# Mutating a minibinder against a Rhodobacterales DUF3299 domain-containing protein

Target sequence: MTSSLASPAFTRRRMLTLGSALALAPRVALAQSPRTIAWRDLIPEGVDYPEVVADGEIDVEADTWKPVWDENALQLNTRLEGELIRMPGFIIPLETRAGGITEFILAPFVGACIHVPPPPPNQLVYIKTDKPLQGTGLWTAIWVTGQLEISASSTELAEIGYRMTSPEIEIYEL

Starting binder, 78 residues: HHHHHHHHHRRLLEEELEELFEELEEMMEKIGKKDPKMAKEMEKHLKFFDEHNPDMGMAMEIHMLKFMIKMIEEEMKQ

Here is the predicted structure of the unmutated complex.
């Protein structure tokens, strides 16, 4: 019906107004709402996107390439440690159980090409979820909401600088 | 990243980016004739990239474009 209580023509919050219990609890919860961030935010201000400076480890049999990045790849945004955030990305599956994907990498772009390396560590988030994902895969875009941690991980596919455990996940409709 | 090599490196990135955009346009046209559904999916991913990766700079754009071009090349081999 109306955006309820709080139509623009009224100061509704107070709007809402008379309303005692409602006004206090919900506002406190909203003040702690997740902050939507972009992939740029995972790189500290003033640091550029990392570039490959050497071939590193190329494994044709495993179809993987782990390059040597410049030092920018080691720069993580410490201001985000432990923050409740929301961000979009693509799924790179790492572990699948009977109920679906339980571990994956969130990335800003993704595909199945062995001749171009995955994104650098400060542009990857390792995600472990307690609710297996079904109906998703390599080309699936999602929103994740959860606490972001600075935590280095090494997988067969990539080096990863961030982690998020059991986030809320929503399918991103392309 | 320090100031002194900024101008030379920036110019090299600009040249590479222009070349990759031209190459991507050619590849997208070719895949659009061969596999229109794949071309639409590629366009959706490019839109996602543009929407959610603003201000990442030329190096990230170059990285993503190289990936997209390689994916199209692999698809066209099949």
């Amino acid at each position: 019906m109306t955006s309820s209580l709080a139509s623009p023509a009224f100061t509704r919050r107070r709007m809402l107004t008379l309303g005692s219990a409602l006004a206090l609890a919900p506002r406190v919860a909203l003040a702690q709402s997740p902050r939507t961030i972009a992939w740029r935010d995972l790189i500290p201000e003033g640091v550029d996107y990392p570039e490959v400076v050497a071939d590193g480890e190329i494994d044709v049999e495993a179809d993987t390439w782990k390059p040597v990045w410049d030092e920018n790849a080691l720069q993580l945004n410490t201001r985000l440690e432990g923050e409740l955030i929301r961000m979009p990305g693509f799924i790179i599956p790492l572990e699948t159980r009977a109920g679906g994907i339980t571990e994956f990498i969130l990335a800003p772009f993704v595909g199945a090409c062995i001749h171009v390396p995955p994104p650098p560590p400060n542009q990857l988030v390792y995600i472990k979820t307690d609710k297996p994902l079904q109906g998703t895969g390599l080309w699936t875009a999602i929103w994740v909401t959860g606490q972001l941690e600075i935590s280095a991980s090494s997988t067969e596919l990539a080096e990863i600088g961030y982690r998020m455990t059991s986030p809320e996940i929503e399918i991103y409709e392309l | 990243h320090h100031h002194h090599h900024h101008h030379h490196h920036r110019r090299l990135l600009e040249e590479e980016l222009e070349e990759l955009f031209e190459e991507l346009e050619e590849m997208m046209e070719k895949i659009g004739k061969k596999d229109p559904k794949m071309a639409k999916e590629m366009e959706k991913h490019l839109k996602f990239f543009d929407e959610h990766n603003p201000d990442m700079g030329m190096a990230m754009e170059i990285h993503m474009l190289k990936f997209m071009i390689k994916m199209i090349e692999e698809e066209m081999k099949q």

The site combines a strand surface (target P88, F90, W143) with loops bearing aromatic and other nonpolar side chains (target Y49, F109, V110, W139, Y172). The binder meets it mainly with helices 2 and 3 and the loop between them. All structures and binding outcomes here are computed, not measured. Each design mutates the best design so far and is compared with it.

## Design 1: E51W/N53K/F67L

Q: Binder E51 (helix 2) grazes target Y172, N53 (loop) grazes target W39 and P108, and F67 (helix 3) rests on target F109, V110 and G111. Is E51W/N53K/F67L predicted to hold on more tightly?

A: Seemingly not; its predicted grip loosens greatly. No reliable pose emerges, so no single mutation can be blamed.

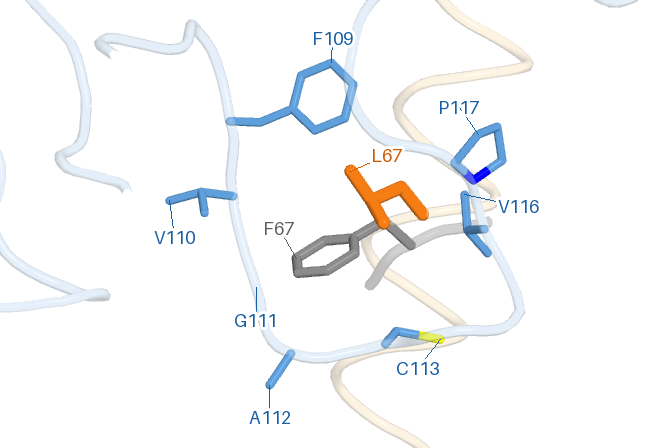
F67L overlaid on the earlier pose near target F109, V110 and G111, with the old side chain gray, the new one orange and target residues blue. Only one of the repeated predictions is pictured each time, with dashes for its possible hydrogen bonds; the text counts only contacts that most of the models share.

## Design 2: H9F/K44Q/F67Y

Q: Binder H9 (helix 1) hydrogen-bonds to target E51, K44 (helix 2) touches target L174, and F67 covers target F109 through G111. Is H9F/K44Q/F67Y a predicted help, a hindrance or neither?

A: A large hindrance. The pose shifts, Q44 keeps target L174, and Y67 loses target F109. Phenylalanine at 9 cannot make histidine's hydrogen bond, which may contribute.

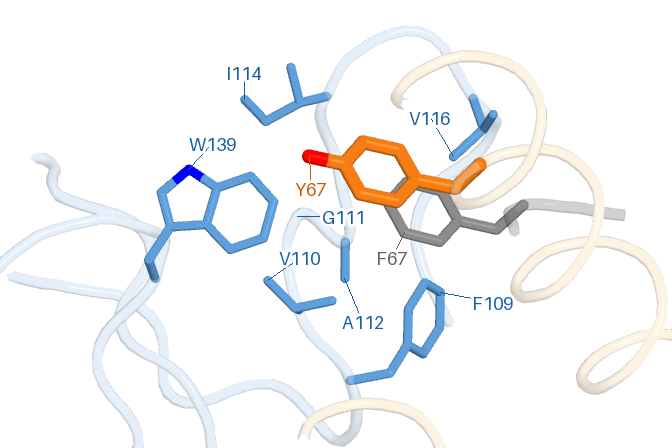
F67Y near target F109, V110 and G111.

## Design 3: L13H/F67Y/K70G

Q: Binder L13 (helix 1) brushes target E51, while in helix 3 F67 covers target F109 through G111 and K70 meets target H115. Would L13H/F67Y/K70G be expected to outcompete the best design so far?

A: Plausibly not; they look evenly matched. H13 hydrogen-bonds to target E51, and Y67 adds target V116 through P118 and a hydrogen bond to the G111 backbone. G70 loses target H115, and glycine tends to destabilize helices, perhaps cancelling those gains. The starting binder stays.

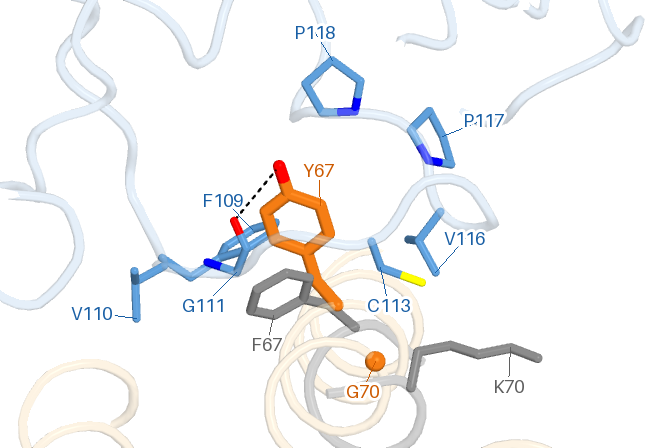
F67Y and K70G near target F109, G111, C113 and V116.

## Design 4: H9Y/K44V/K70V

Q: Binder H9, K44 and K70 contact target E51, L174 and H115, respectively. Is H9Y/K44V/K70V predicted to grip more tightly?

A: Seemingly not; the modelled grip is far looser. The pose shifts, and of the mutated residues only V44 keeps steady contact. The lost contacts and valine's poor fit in helices could both matter.

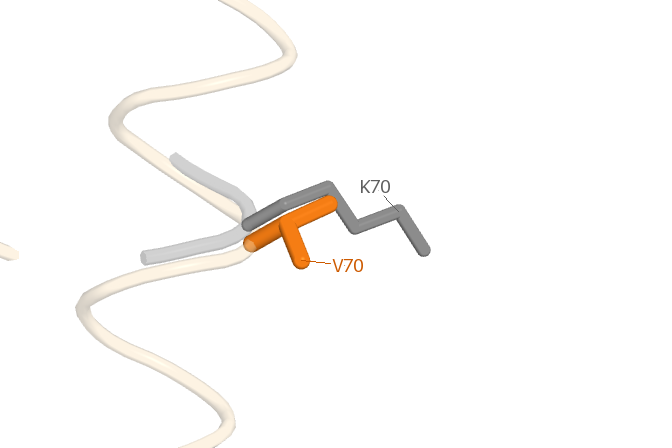
K70V with the old binder overlaid on the new pose, and no target residue close enough to draw.

## Design 5: M56L/A59R/M60L

Q: Binder M56 (loop) lies against target W39, R40 and Y49. In helix 3, A59 touches target Y49 and E51, and M60 touches target Y49, P108 and F109. What is the predicted verdict on M56L/A59R/M60L?

A: A major hindrance. L56 only grazes target Y49, R59 finds no steady partner, and L60 loses target P108. Branched leucine may lack the reach of flexible methionine.

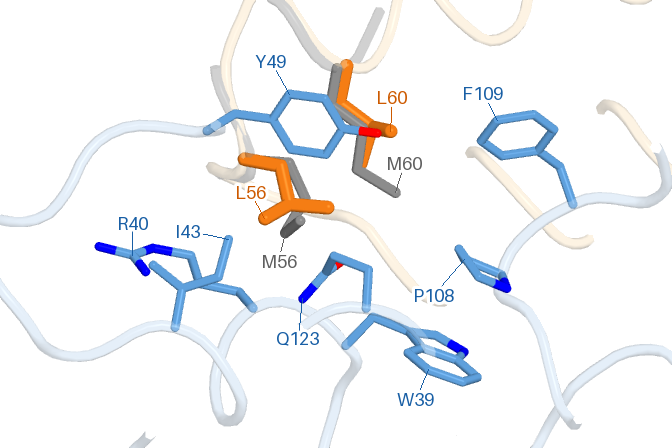
M56L and M60L near target W39, R40, Y49 and F109.

## Design 6: K44N/M56L

Q: Binder K44 touches target L174, and M56 spans target W39, R40 and Y49. Would K44N/M56L be expected to outcompete the best design so far?

A: No, plausibly it would lose. N44 keeps target L174, but L56 merely skims target Y49 and Q123, and binder H63 loses its hydrogen bond to target Y49. Thinner packing at 56 is the likelier cause.

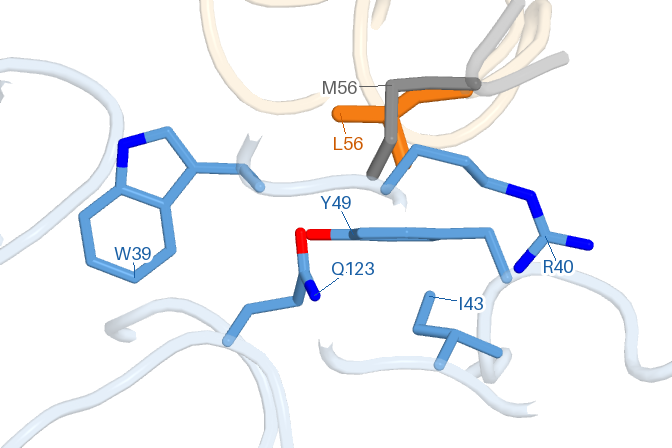
M56L near target W39, R40, Y49 and Q123.

## Design 7: M56L/E74D

Q: Binder M56 contacts target W39, R40 and Y49, while E74 (helix 3) has no steady partner. Does M56L/E74D hold on more tightly in the model?

A: Seemingly not; its predicted grip weakens sharply. L56 only brushes target R40 and Y49, and D74 stays unengaged. Leucine again looks poorly suited, though the contacts do not explain the size of the drop.

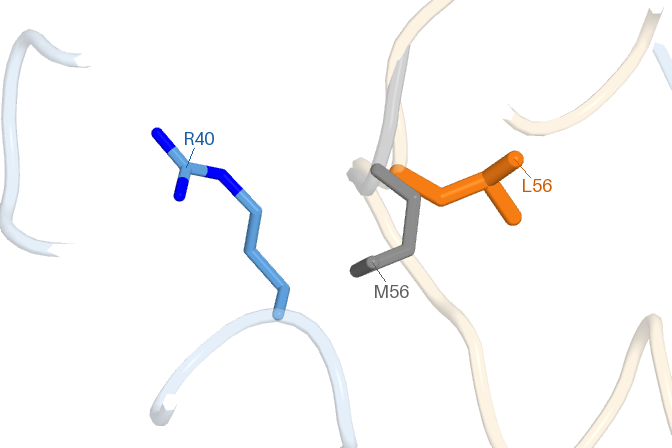
M56L near target R40, with the old binder overlaid on the new pose.

## Design 8: N53Q/M60L/E74Y

Q: Binder N53 grazes target W39 and P108, M60 sits against target Y49, P108 and F109, and E74 is unengaged. Is N53Q/M60L/E74Y expected to help, hinder or do neither?

A: It hinders greatly, and no dependable pose is predicted. M60L recurs from design 5, making it a suspect, but it is never tested alone.

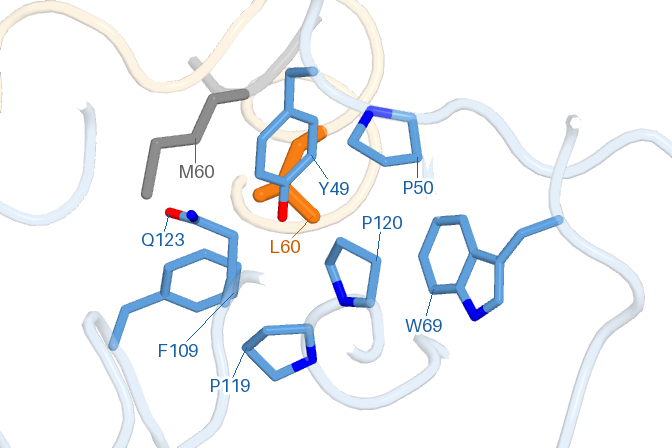
M60L overlaid on the earlier pose near target Y49, F109 and P119.

## Design 9: H6R/H52W/M64I

Q: Binder H6 (helix 1) has no steady contact, and M64 (helix 3) touches target F109. H52 (helix 2) meets target P88, W143 and Y172, hydrogen-bonding to the last. Would H6R/H52W/M64I be expected to outcompete the best design so far?

A: Yes, plausibly it would, and all three mutations carry forward. R6 stays unengaged and I64 keeps target F109. In a shifted pose, W52 retains histidine's partners, adds target T36, I37 and A38, and forms a backbone-to-backbone hydrogen bond with target W39. Binder N53 also bonds to the target P108 backbone. The larger ring plausibly fills more of the site, although its effect is not isolated.

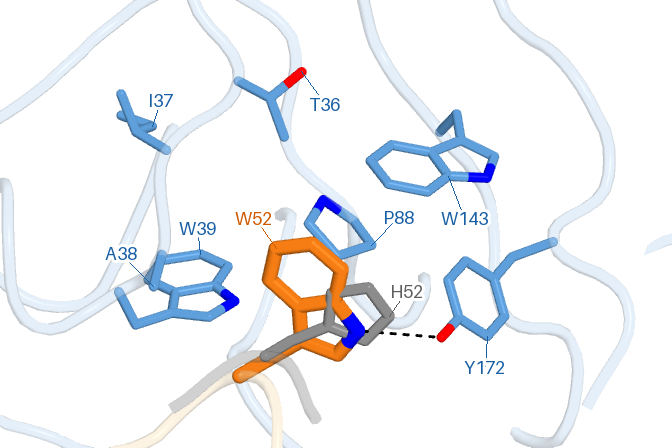
H52W near target T36, I37, A38, W39, P88, W143 and Y172.

## Design 10: H8E/M28I/H63N

Q: Binder H8 and M28 (helix 1) lack steady contacts, and H63 (helix 3) now rests on target W65 and P117. Is H8E/M28I/H63N predicted to hold on more tightly?

A: Seemingly not; the computed grip slackens greatly. The pose moves, and N63 only skims target H115 through P117. E8 and I28 stay unengaged but might disturb the binder's own fold.

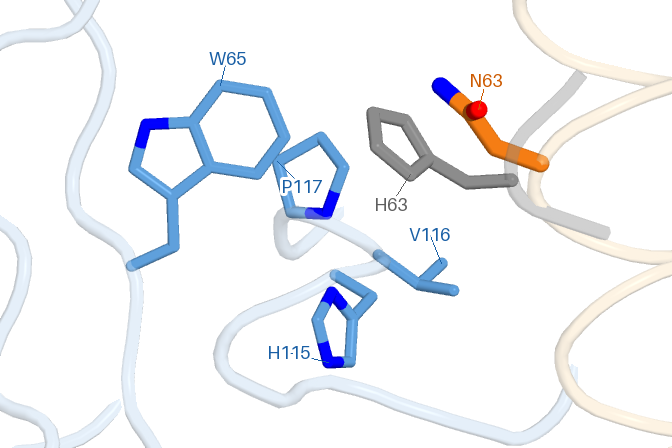
H63N near target W65, H115, V116 and P117.

## Design 11: F49L/G57P/H63N

Q: Binder F49 (helix 2) touches target F109, G57 (loop) grazes target Y49, and H63 meets target W65 and P117. What is the predicted verdict on F49L/G57P/H63N?

A: A help, and all three are kept. L49 retains target F109, N63 touches target P117, and binder H45 gains a hydrogen bond to the target V110 backbone. P57 settles against target Y49 and may stiffen the loop. H63N is evidently tolerated here, so it may not explain design 10.

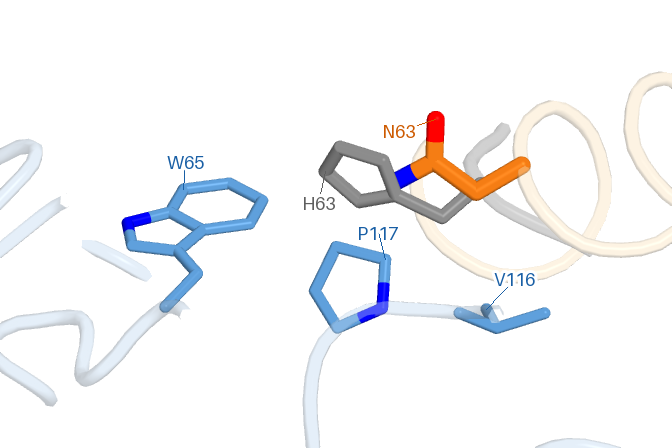
H63N near target W65, V116 and P117.

## Design 12: F48K/W52Y/P54L

Q: Binder F48 (helix 2) lies on target P88, F90 and Y172, W52 reaches from target T36 across to W143, and P54 (loop) touches target R40. Would F48K/W52Y/P54L be expected to outcompete the best design so far?

A: No, plausibly it would lose by a wide margin, and no trustworthy pose appears. Placing charged lysine on a nonpolar patch is probably costly, though the other mutations may share the blame.

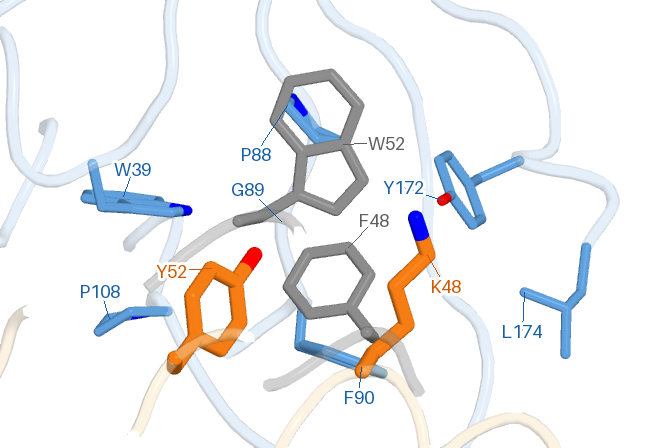
W52Y and F48K overlaid on the earlier pose near target W39, P88, F90 and Y172.

## Design 13: W52F/M56G

Q: Binder W52 bridges target T36 through W39 with P88, W143 and Y172, and M56 now touches target F109. Does W52F/M56G grip more tightly in the model?

A: Seemingly not; its predicted hold is far weaker. F52 keeps only target P88, W143 and Y172, without either hydrogen bond, and G56 loses contact. Phenylalanine lacks tryptophan's breadth and ring NH, and glycine may also loosen the loop.

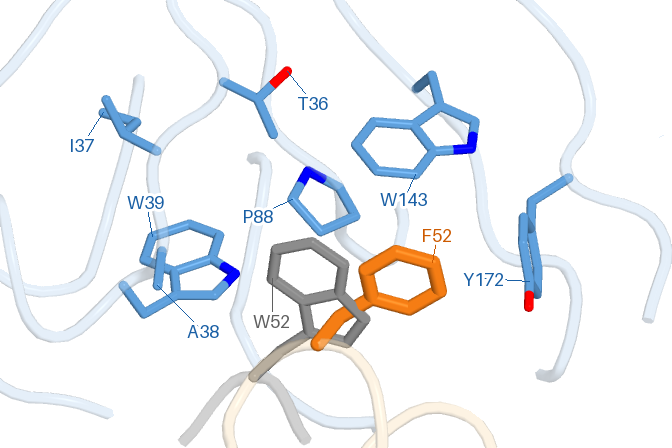
W52F near target T36, W39, P88, W143 and Y172.

## Design 14: F48V/N53Y/P54D

Q: Binder F48 covers target P88, F90 and Y172, N53 touches target W39 and hydrogen-bonds to the P108 backbone, and P54 meets target R40. Is F48V/N53Y/P54D a predicted help, a hindrance or neither?

A: A large hindrance. The pose shifts, and V48 reaches only target Y172 and L174, probably being too small for the patch. Y53 trades the backbone bond for one to target Q123. D54 makes no steady contact with target R40 despite their opposite charges.

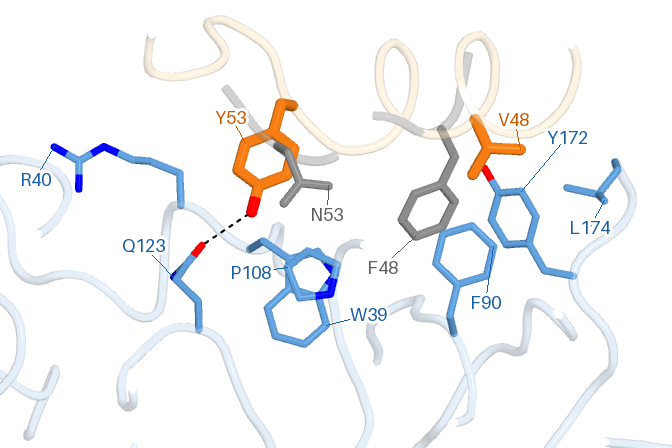
F48V and N53Y near target W39, F90, P108, Q123 and Y172.

## Design 15: M38L/K44N

Q: In helix 2, binder M38 has no steady partner and K44 touches target L174. Would M38L/K44N be expected to outcompete the best design so far?

A: Yes, plausibly it would, and both are kept. L38 now leans on target W139 and N44 retains target L174, while binder F48 gains target A141 and M71 gains target L138. Extra nonpolar packing around W139 may explain the improvement.

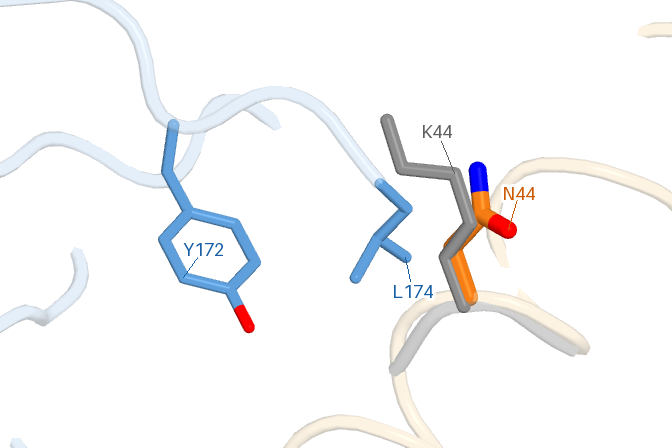
K44N near target Y172 and L174.

## The overall best design

Design 15 carries H6R/M38L/K44N/F49L/H52W/G57P/H63N/M64I and is predicted to bind far better than the start, with a confidently modelled interface.

Final sequence: HHHHHRHHHRRLLEEELEELFEELEEMMEKIGKKDPKLAKEMENHLKFLDEWNPDMPMAMEINILKFMIKMIEEEMKQ

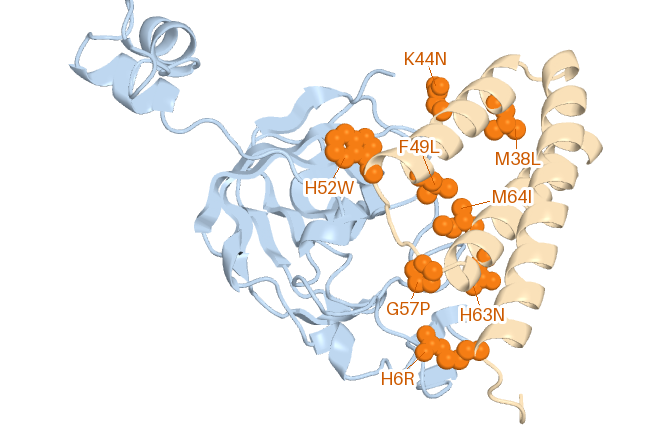
The final complex, with the target pale blue, the binder pale orange and side chains that differ from the start as orange spheres.

## What this target wants

The predictions favor large aromatics on binder helix 2: phenylalanine at 48 over target P88 and F90, and tryptophan at 52 between target T36 through A38 and W143, hydrogen-bonded to Y172. They also favor nonpolar side chains at 38, 42 and 71 around target W139, and at 56, 60 and 64 against target F109, with an aromatic at 67 beside target V110 and G111.

Polar contacts complete the modelled fit. Binder H45 and N53 hydrogen-bond to the backbone of target V110 and P108, and D55 forms a salt bridge with target R40. Binder prolines 54 and 57 rest on target R40 and Y49.

The predictions disfavor smaller or charged side chains at 48, phenylalanine or tyrosine at 52, replacing N53 or P54, and shortening the methionines at 56 and 60. Because every design combines mutations, these preferences remain inferences.